A tryptophan stood out in the binding site of the target, the protein with UniProt accession A7UA95. It lay among phenylalanines on a helical surface that mixed aliphatic and polar side chains. All structures and binding effects described here were predicted by computation, not measured at the bench.

Target sequence: ASLSLLSISDLVPDLQFIFFWMSNAIEILYFIQQKSPAYMQTIELMDDKAGSKESLLSATISANEEAMTILEEVIMYTFQQCVYYITKTLYVVLPGLLDCNPFGTEPSSEQCRRAAGVCVCAVCVMPEAVRRVVSVFQTTSDLLQQYQVHSEIQSQMFAYLFFFTNVSLFNQLIDKGPARGWFQRSRVLQIQASVKILLDWAKGAGHNHLAQKFFAKFCSTVTILASPPQQLSQMSWKALCAEHPSLKPVQLHRILTQYQLMAELGPLPIWQPSSEDEAYIYRTVDLLESFENH

Starting design, an 86-residue minibinder: SDEALRMALDAMRMIEEAQRLAEQGNHEEAIRLLLEAAEIAARSGDPYLIAKVALTAIVIALQTGDEDVIRRAEEVLRRAKELMRS

Predicted structure:
């Protein structure tokens, strides 16, 4: 099947089904938590003339453990299924953020072109590639609210979606960026503008802290690449590491190498890695991030 | 007391049999047994048994592709939630 046919709207019925059963499982969890202390106290206060108190207590503890095991498995399974459907769509739509031009749309493109990377005048139109990504996040938010999913579960889901977005965009940029011209300054400014639209959505939706935490590596990368040469060339390796702690030394080294090529800068002594970081860079050959999360 | 323990043990056996039937693919009979188990579990006073009935129905609904089975599982869940509130 064609991956280009995936859209979040096609998956809404499957997500609605899963969210319905997930929300009911969560309701049962709260029932158990609310009733458990009183029931256990009732057993403790029993007059144990026939010795059945110990048997009932043992059976009750066993039943509680089994119920909690089933509940945990159901919540985990349904969460994983929701994430699976949502990230299938994200995987398809996210690369478009790296190729779109948020400045070059009708009829405001003349003003945005002159402003050289500004933009968000009232007449600018969100590019379709960005709209498709924002639509995934917005639809997810709408469904979670529709089914009244607990806020802790919502936070965990968006944390993972920002993490997935971070890993997907970072890996694509590092892997394909040289061949696709994505390190050219005009493209980086376009990418930065597209990312800002998603970050503005996250702020308006109340998820700014999750985006800042879990989308940090890609955002740091774009910030560095978008920096004017006069500003960036004044920052030492140590200062760059401190400002961008989400980047591994090998990743920062590669980003600065690409920046030097794009800006036609020769090697800068101030960007020489520390001896400790240099040893790490030689030892570490894998620049890409894993989608695995603990 | 002794009667509550007997009801709890009866409900446990019925829930375990329903789970076994569901693992074998016999979801229709599993659901029928869960409806019966819900009433006995409620009378036992053990909230964990009512919760297990509801959770087993949820598991069946997530595993089946049969719309009739899903509808019946939803009925079990609805009844269990009613009993939880009483």
């Amino acid at each position: 099947a064609s991956l280009s046919l995936l859209s979040i709207s096609d998956l809404v019925p499957d997500l609605q089904f899963i969210f319905f059963w997930m929300s009911n499982a969560i309701e049962i969890l709260y029932f158990i938590q609310q009733k458990s202390p009183a029931y256990m106290q009732t057993i403790e206060l029993m007059d144990d003339k026939a010795g059945s108190k110990e048997s009932l207590l043992s059976a009750t503890i066993s039943a509680n453990e089994e119920a909690m095991t089933i509940l945990e498995e159901v919540i985990m399974y349904t969460f994983q299924q929701c994430v699976y459907y949502i990230t299938k769509t994200l995987y398809v739509v996210l690369p478009g953020l790296l190729d779109c031009n948020p400045f070059g749309t009708e009829p405001s493109s003349e003003q945005c072109r002159r402003a050289a990377g500004v933009c968000v005048c009232a007449v600018c139109v969100m590019p379709e590639a960005v709209r498709r990504v924002v639509s995934v996040f917005q639809t997810t938010s709408d469904l979670l609210q529709q089914y009244q999913v607990h806020s802790e579960i919502q936070s965990q889901m968006f944390a993972y979606l920002f993490f997935f977005t971070n890993v997907s965009l970072f890996n694509q940029l590092i892997d394909k960026g040289p061949a696709r011209g994505w390190f050219q300054r005009s493209r980086v400014l376009q990418i930065q503008a597209s990312v800002k639209i998603l970050l503005d959505w996250a702020k308006g939706a109340g998820h700014n802290h999750l985006a800042q935490k879990f989308f940090a590596k890609f955002c740091s990368t774009v910030t560095i690449l978008a920096s004017p040469p006069q500003q960036l060339s004044q920052m030492s390796w140590k200062a760059l590491c401190a400002e961008h702690p989400s980047l591994k030394p090998v990743q920062l080294h590669r980003i600065l190498t690409q920046y030097q090529l794009m800006a036609e800068l020769g090697p800068l002594p101030i960007w020489q890695p520390s001896s400790e970081d240099e040893a790490y860079i030689y030892r570490t050959v894998d620049l890409l991030e894993s989608f695995e999360n603990h | 007391s002794d009667e509550a323990l007997r009801m709890a043990l009866d409900a446990m056996r019925m829930i375990e049999e329903a789970q076994r039937l569901a693992e074998q693919g016999n979801h229709e009979e599993a659901i029928r047994l869960l409806l019966e188990a819900a009433e006995i579990a409620a009378r036992s006073g053990d909230p964990y048994l009512i919760a297990k009935v509801a959770l087993t129905a949820i598991v069946i609904a997530l595993q089946t592709g049969d719309e009739d089975v899903i509808r019946r599982a939803e009925e079990v869940l609805r009844r269990a939630k009613e009993l939880m509130r009483s």

The binder met the target mainly through helices 3 and 4. Its I58, A61, L62, E74 and L77 surrounded the tryptophan, target W21. Every mutation below was made in the binder.

## Variant 1: A51->V, L55->I, A61->S

These mutations all lay in helix 3, where A51 touched target I32, L55 rested against target I28, A67, I70 and L71, and A61 met target W21. The combination was predicted to be neutral, and the starting design was retained. V51 additionally reached target F31, I55 lost target I28, and S61 stayed against the tryptophan. Small gains and losses may have cancelled.

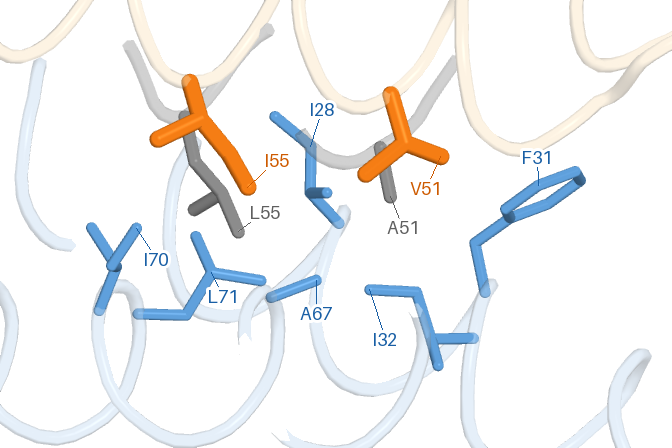
L55->I and A51->V, with old side chains in gray, new ones in orange, and target I28, F31, I32, A67, I70 and L71 in blue. Only one of the repeated predictions is pictured each time, with dashes for its possible hydrogen bonds; only those that persist from model to model count as bonds in the text.

## Variant 2: K81->H

In helix 4, K81 formed a hydrogen bond to target N24 and a salt bridge with target E27. Predicted binding was about the same with histidine, so lysine stayed. H81 preserved the hydrogen bond but not the salt bridge, suggesting that this charge pair was dispensable, although new contacts elsewhere may have compensated.

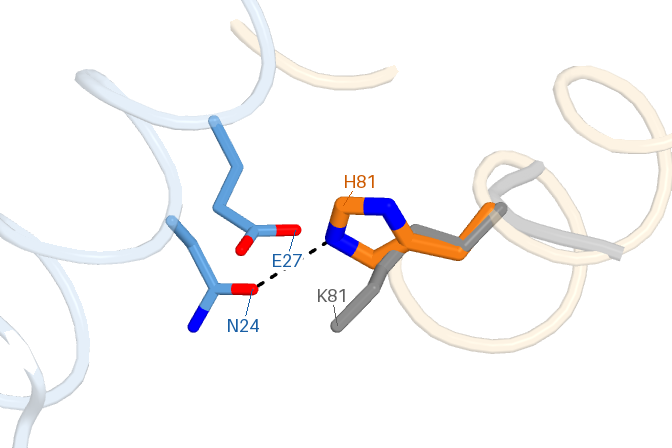
K81->H beside target N24 and E27.

## Variant 3: A38->V, L55->I

A38 in helix 2 had no lasting contact with the target, while L55 covered the hydrophobic patch of target I28, A67, I70 and L71. This pair came out ahead in the prediction and became the best design so far. V38 remained off the interface and I55 touched the same patch, so the contacts did not explain the gain. A subtle change in packing was possible, but neither mutation was tested alone.

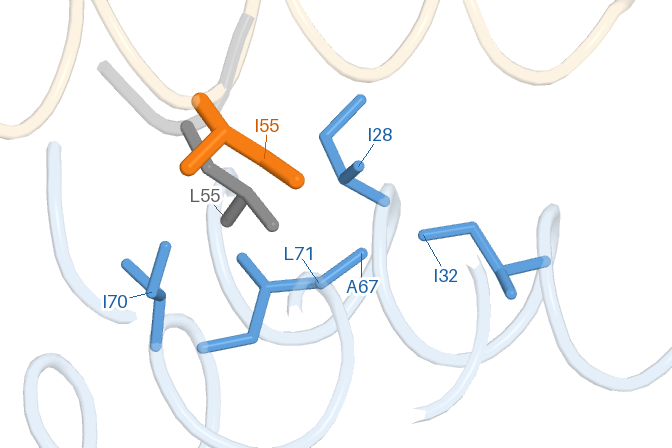
L55->I with target I28, I32, A67, I70 and L71.

## Variant 4: M12->R, T64->K

Neither M12 in helix 1 nor T64 in helix 3 consistently reached the target. Making both positively charged left the modelled interaction essentially unchanged, and neither mutation was kept. K64 lay against target F17, presumably through its aliphatic stem, while binder I55 lost touch with target I28.

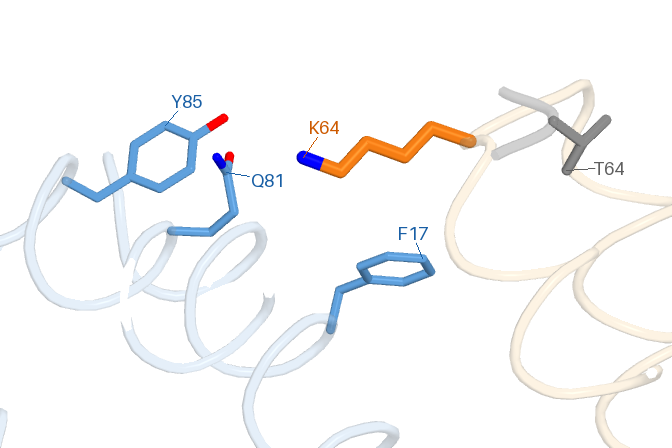
T64->K near target F17, Q81 and Y85.

## Variant 5: I50->L, V59->L

Within helix 3, I50 made no regular target contact and V59 only grazed target I70 and V74. The variant came out level in the prediction and was set aside. L50 stayed off the interface and L59 remained at its margin, so the extra carbon at 59 apparently added little packing.

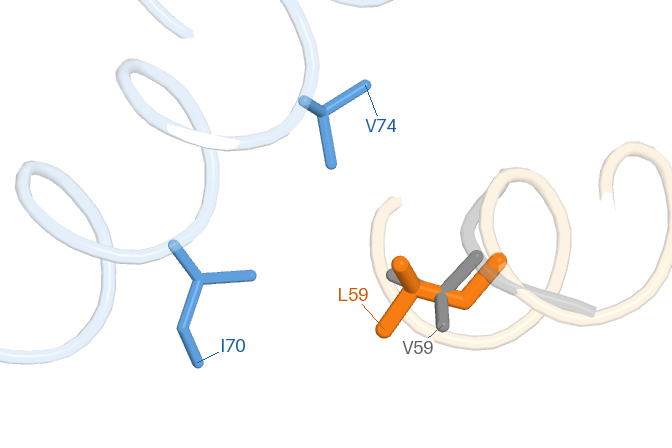
V59->L opposite target I70 and V74.

## Variant 6: Y48->S

Near the start of helix 3, Y48 lay against target I32, S36, Y39, T60 and N64 and hydrogen-bonded to S36. Removing the ring was predicted to be neutral, and tyrosine was retained. S48 hydrogen-bonded to target S36 and N64 and touched A63, while the binder's N-terminus picked up contacts with target M46, D48 and S52. These interactions may have offset the lost aromatic surface.

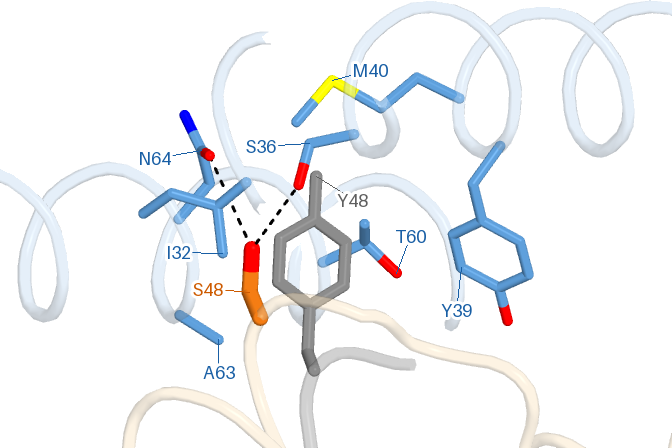
Y48->S among target I32, S36, Y39, T60, A63 and N64.

## Variant 7: G45->N, A51->V

G45, in the loop before helix 3, brushed target Y39, and A51 now touched target F31 and I32. Predicted binding was slightly stronger, making this the best design so far. Both new residues kept the same partners. Elsewhere, binder Y48 gained a hydrogen bond to target N64 and binder A73 met target W21, while binder A54 and I55 lost target I28. Valine may have filled its space better, or asparagine may have adjusted the loop; their effects could not be separated.

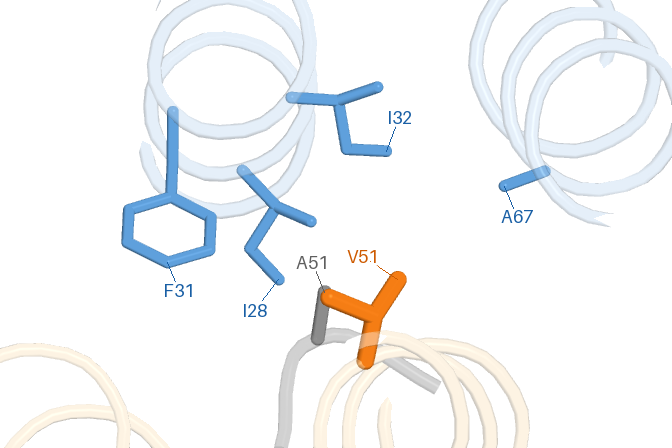
A51->V with target I28, F31, I32 and A67.

## Variant 8: L5->E, V59->I, R85->Y

L5 in helix 1 had no persistent partner by this stage, V59 skimmed target I70 and V74, and R85 in helix 4 formed a salt bridge with target E27. The modelled interaction held steady, and the mutations were dropped. I59 settled against target V74, while Y85 hydrogen-bonded to target E27 and leaned on F31. Binder V51 lost target F31 and binder L62 lost target F17, perhaps balancing those gains.

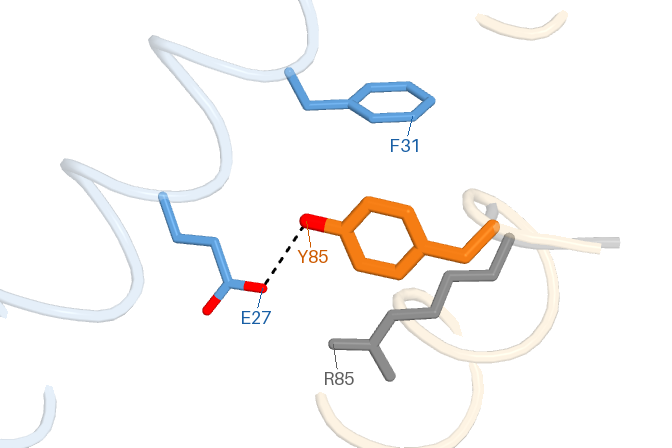
R85->Y beside target E27 and F31.

## Variant 9: L5->E, N45->G, I50->L, R85->Y

L5 and I50 lay off the interface, N45 sat at the fringe of target Y39, and R85 was paired with target E27. Together, the mutations were predicted to be neutral and were not carried forward. Y85 again engaged target E27 and F31, while the other new residues found no stable partner. Restoring glycine could have masked a small benefit, but so could the other changes.

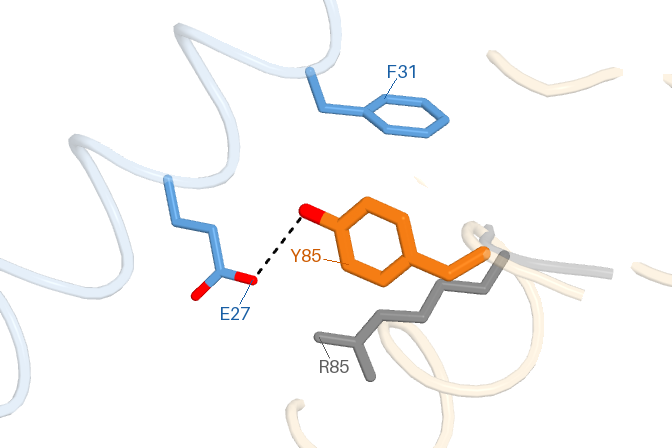
R85->Y in this variant, with target E27 and F31.

## Variant 10: M12->R, R13->E, N26->D

M12 and R13 in helix 1 and N26 in the following loop all lacked sustained target contacts. Predicted binding hardly moved, and the best design so far stood. The replacements did not engage the target either, which probably explained why the altered charges mattered so little.

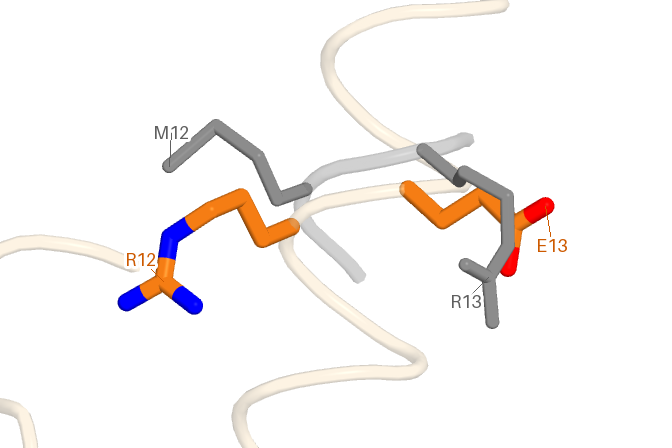
M12->R and R13->E, with no target residue near enough to draw.

## Variant 11: R13->Q, V59->I, M84->L

R13 was away from the interface, V59 lightly touched target I70 and V74, and M84 in helix 4 rested on target F31. This variant finished even in the prediction and was not adopted. I59 again reached target V74 and L84 kept target F31. As in variant 8, binder V51 and L62 lost target F31 and F17, respectively, so packing seemed to have been redistributed rather than improved.

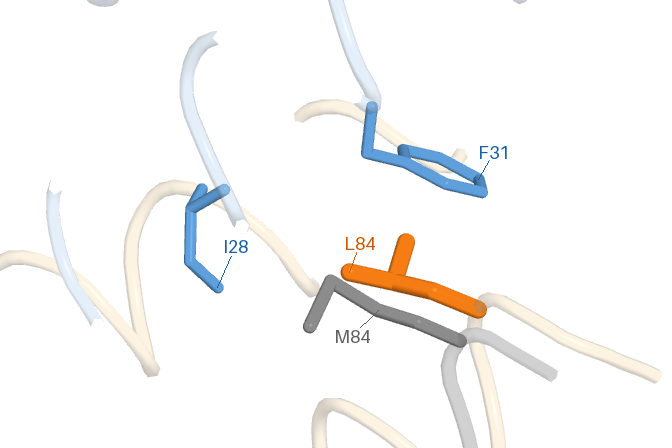
M84->L near target I28 and F31.

## Variant 12: M84->L, R85->Y

At the end of helix 4, M84 contacted target F31 and R85 paired with target E27. Changing both was predicted to be slightly beneficial, and the result became the best design so far. L84 and Y85 both lay against target F31, which binder V51 no longer touched, and Y85 also pressed against and hydrogen-bonded to target E27. Leucine and tyrosine may have covered the phenylalanine better together. Each had appeared without the other in neutral variants, but accompanying mutations left any cooperation uncertain.

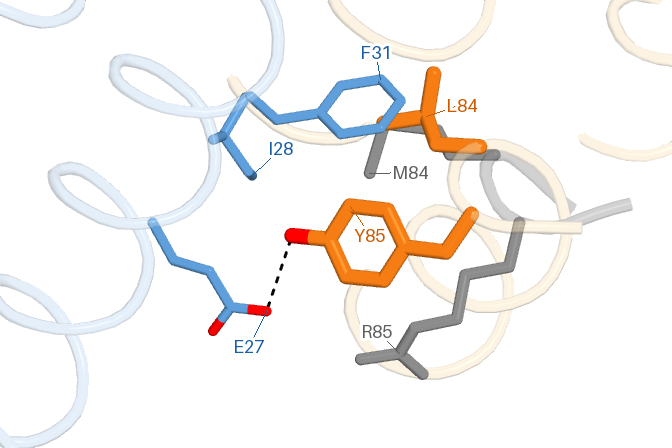
R85->Y and M84->L with target E27, I28 and F31.

## Variant 13: E74->I, L77->Y

Along helix 4, E74 lay against target F20 and W21, and L77 against target W21 and N24. The modelled interaction got far weaker, and the variant was discarded. The binder could not be placed reliably, so no new contacts could be read. Tyrosine may have crowded the tryptophan, or branched isoleucine may have fitted poorly where flexible glutamate had been. Either mutation, or both, could have been responsible.

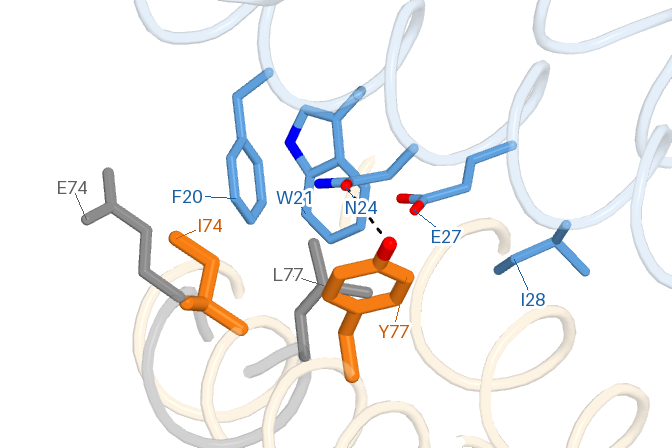
L77->Y and E74->I with target F20, W21, N24, E27 and I28.

## Variant 14: I58->L

I58 in helix 3 sat against target W21 and A25. Leucine came out behind in the prediction, so isoleucine stayed. L58 touched the same residues, while binder L62 lost target F17 and helix 4 gained contacts with target F20 and E27. Because the two side chains are isomers, the loss probably reflected shape, with isoleucine's branch near the backbone fitting this spot better.

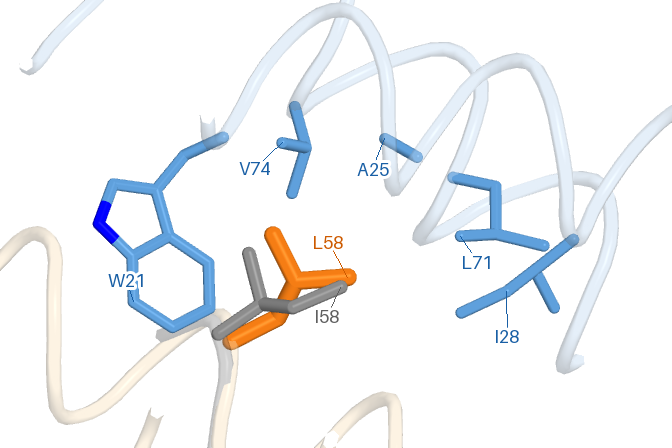
I58->L among target W21, A25, I28, L71 and V74.

## The final design

Variant 12 was the best overall, carrying A38->V, G45->N, A51->V, L55->I, M84->L and R85->Y. Its predicted binding was far stronger than that of the starting design, and its interface was modelled with confidence.

Final sequence: SDEALRMALDAMRMIEEAQRLAEQGNHEEAIRLLLEAVEIAARSNDPYLIVKVAITAIVIALQTGDEDVIRRAEEVLRRAKELLYS

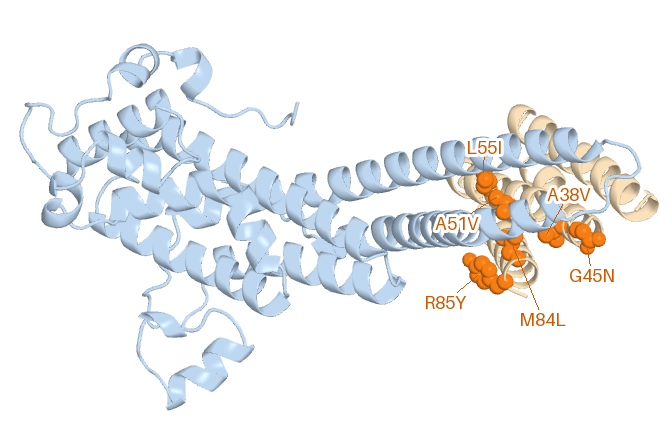
The final complex, with the target in pale blue, the binder in pale orange and the mutated side chains as orange spheres.

## What the target wanted

The predictions favored a close, mostly aliphatic fit around target W21, supplied by binder I58, A61, L62, A73, E74 and L77. Isoleucine suited position 55, against target A67, I70 and L71, although its gain came jointly with V38. The smaller gain from N45 and V51 was likewise shared.

Around target F31, the predictions slightly preferred leucine at binder position 84 with tyrosine at 85. The polar sites accepted alternative hydrogen-bonding side chains: tyrosine or serine at binder position 48 for target S36 and N64, and lysine or histidine at 81 for target N24.

Distant charge changes and extra bulk at binder position 59 brought no evident predicted benefit. The changes to avoid lay beside the target's tryptophan: I58->L and, above all, E74->I combined with L77->Y.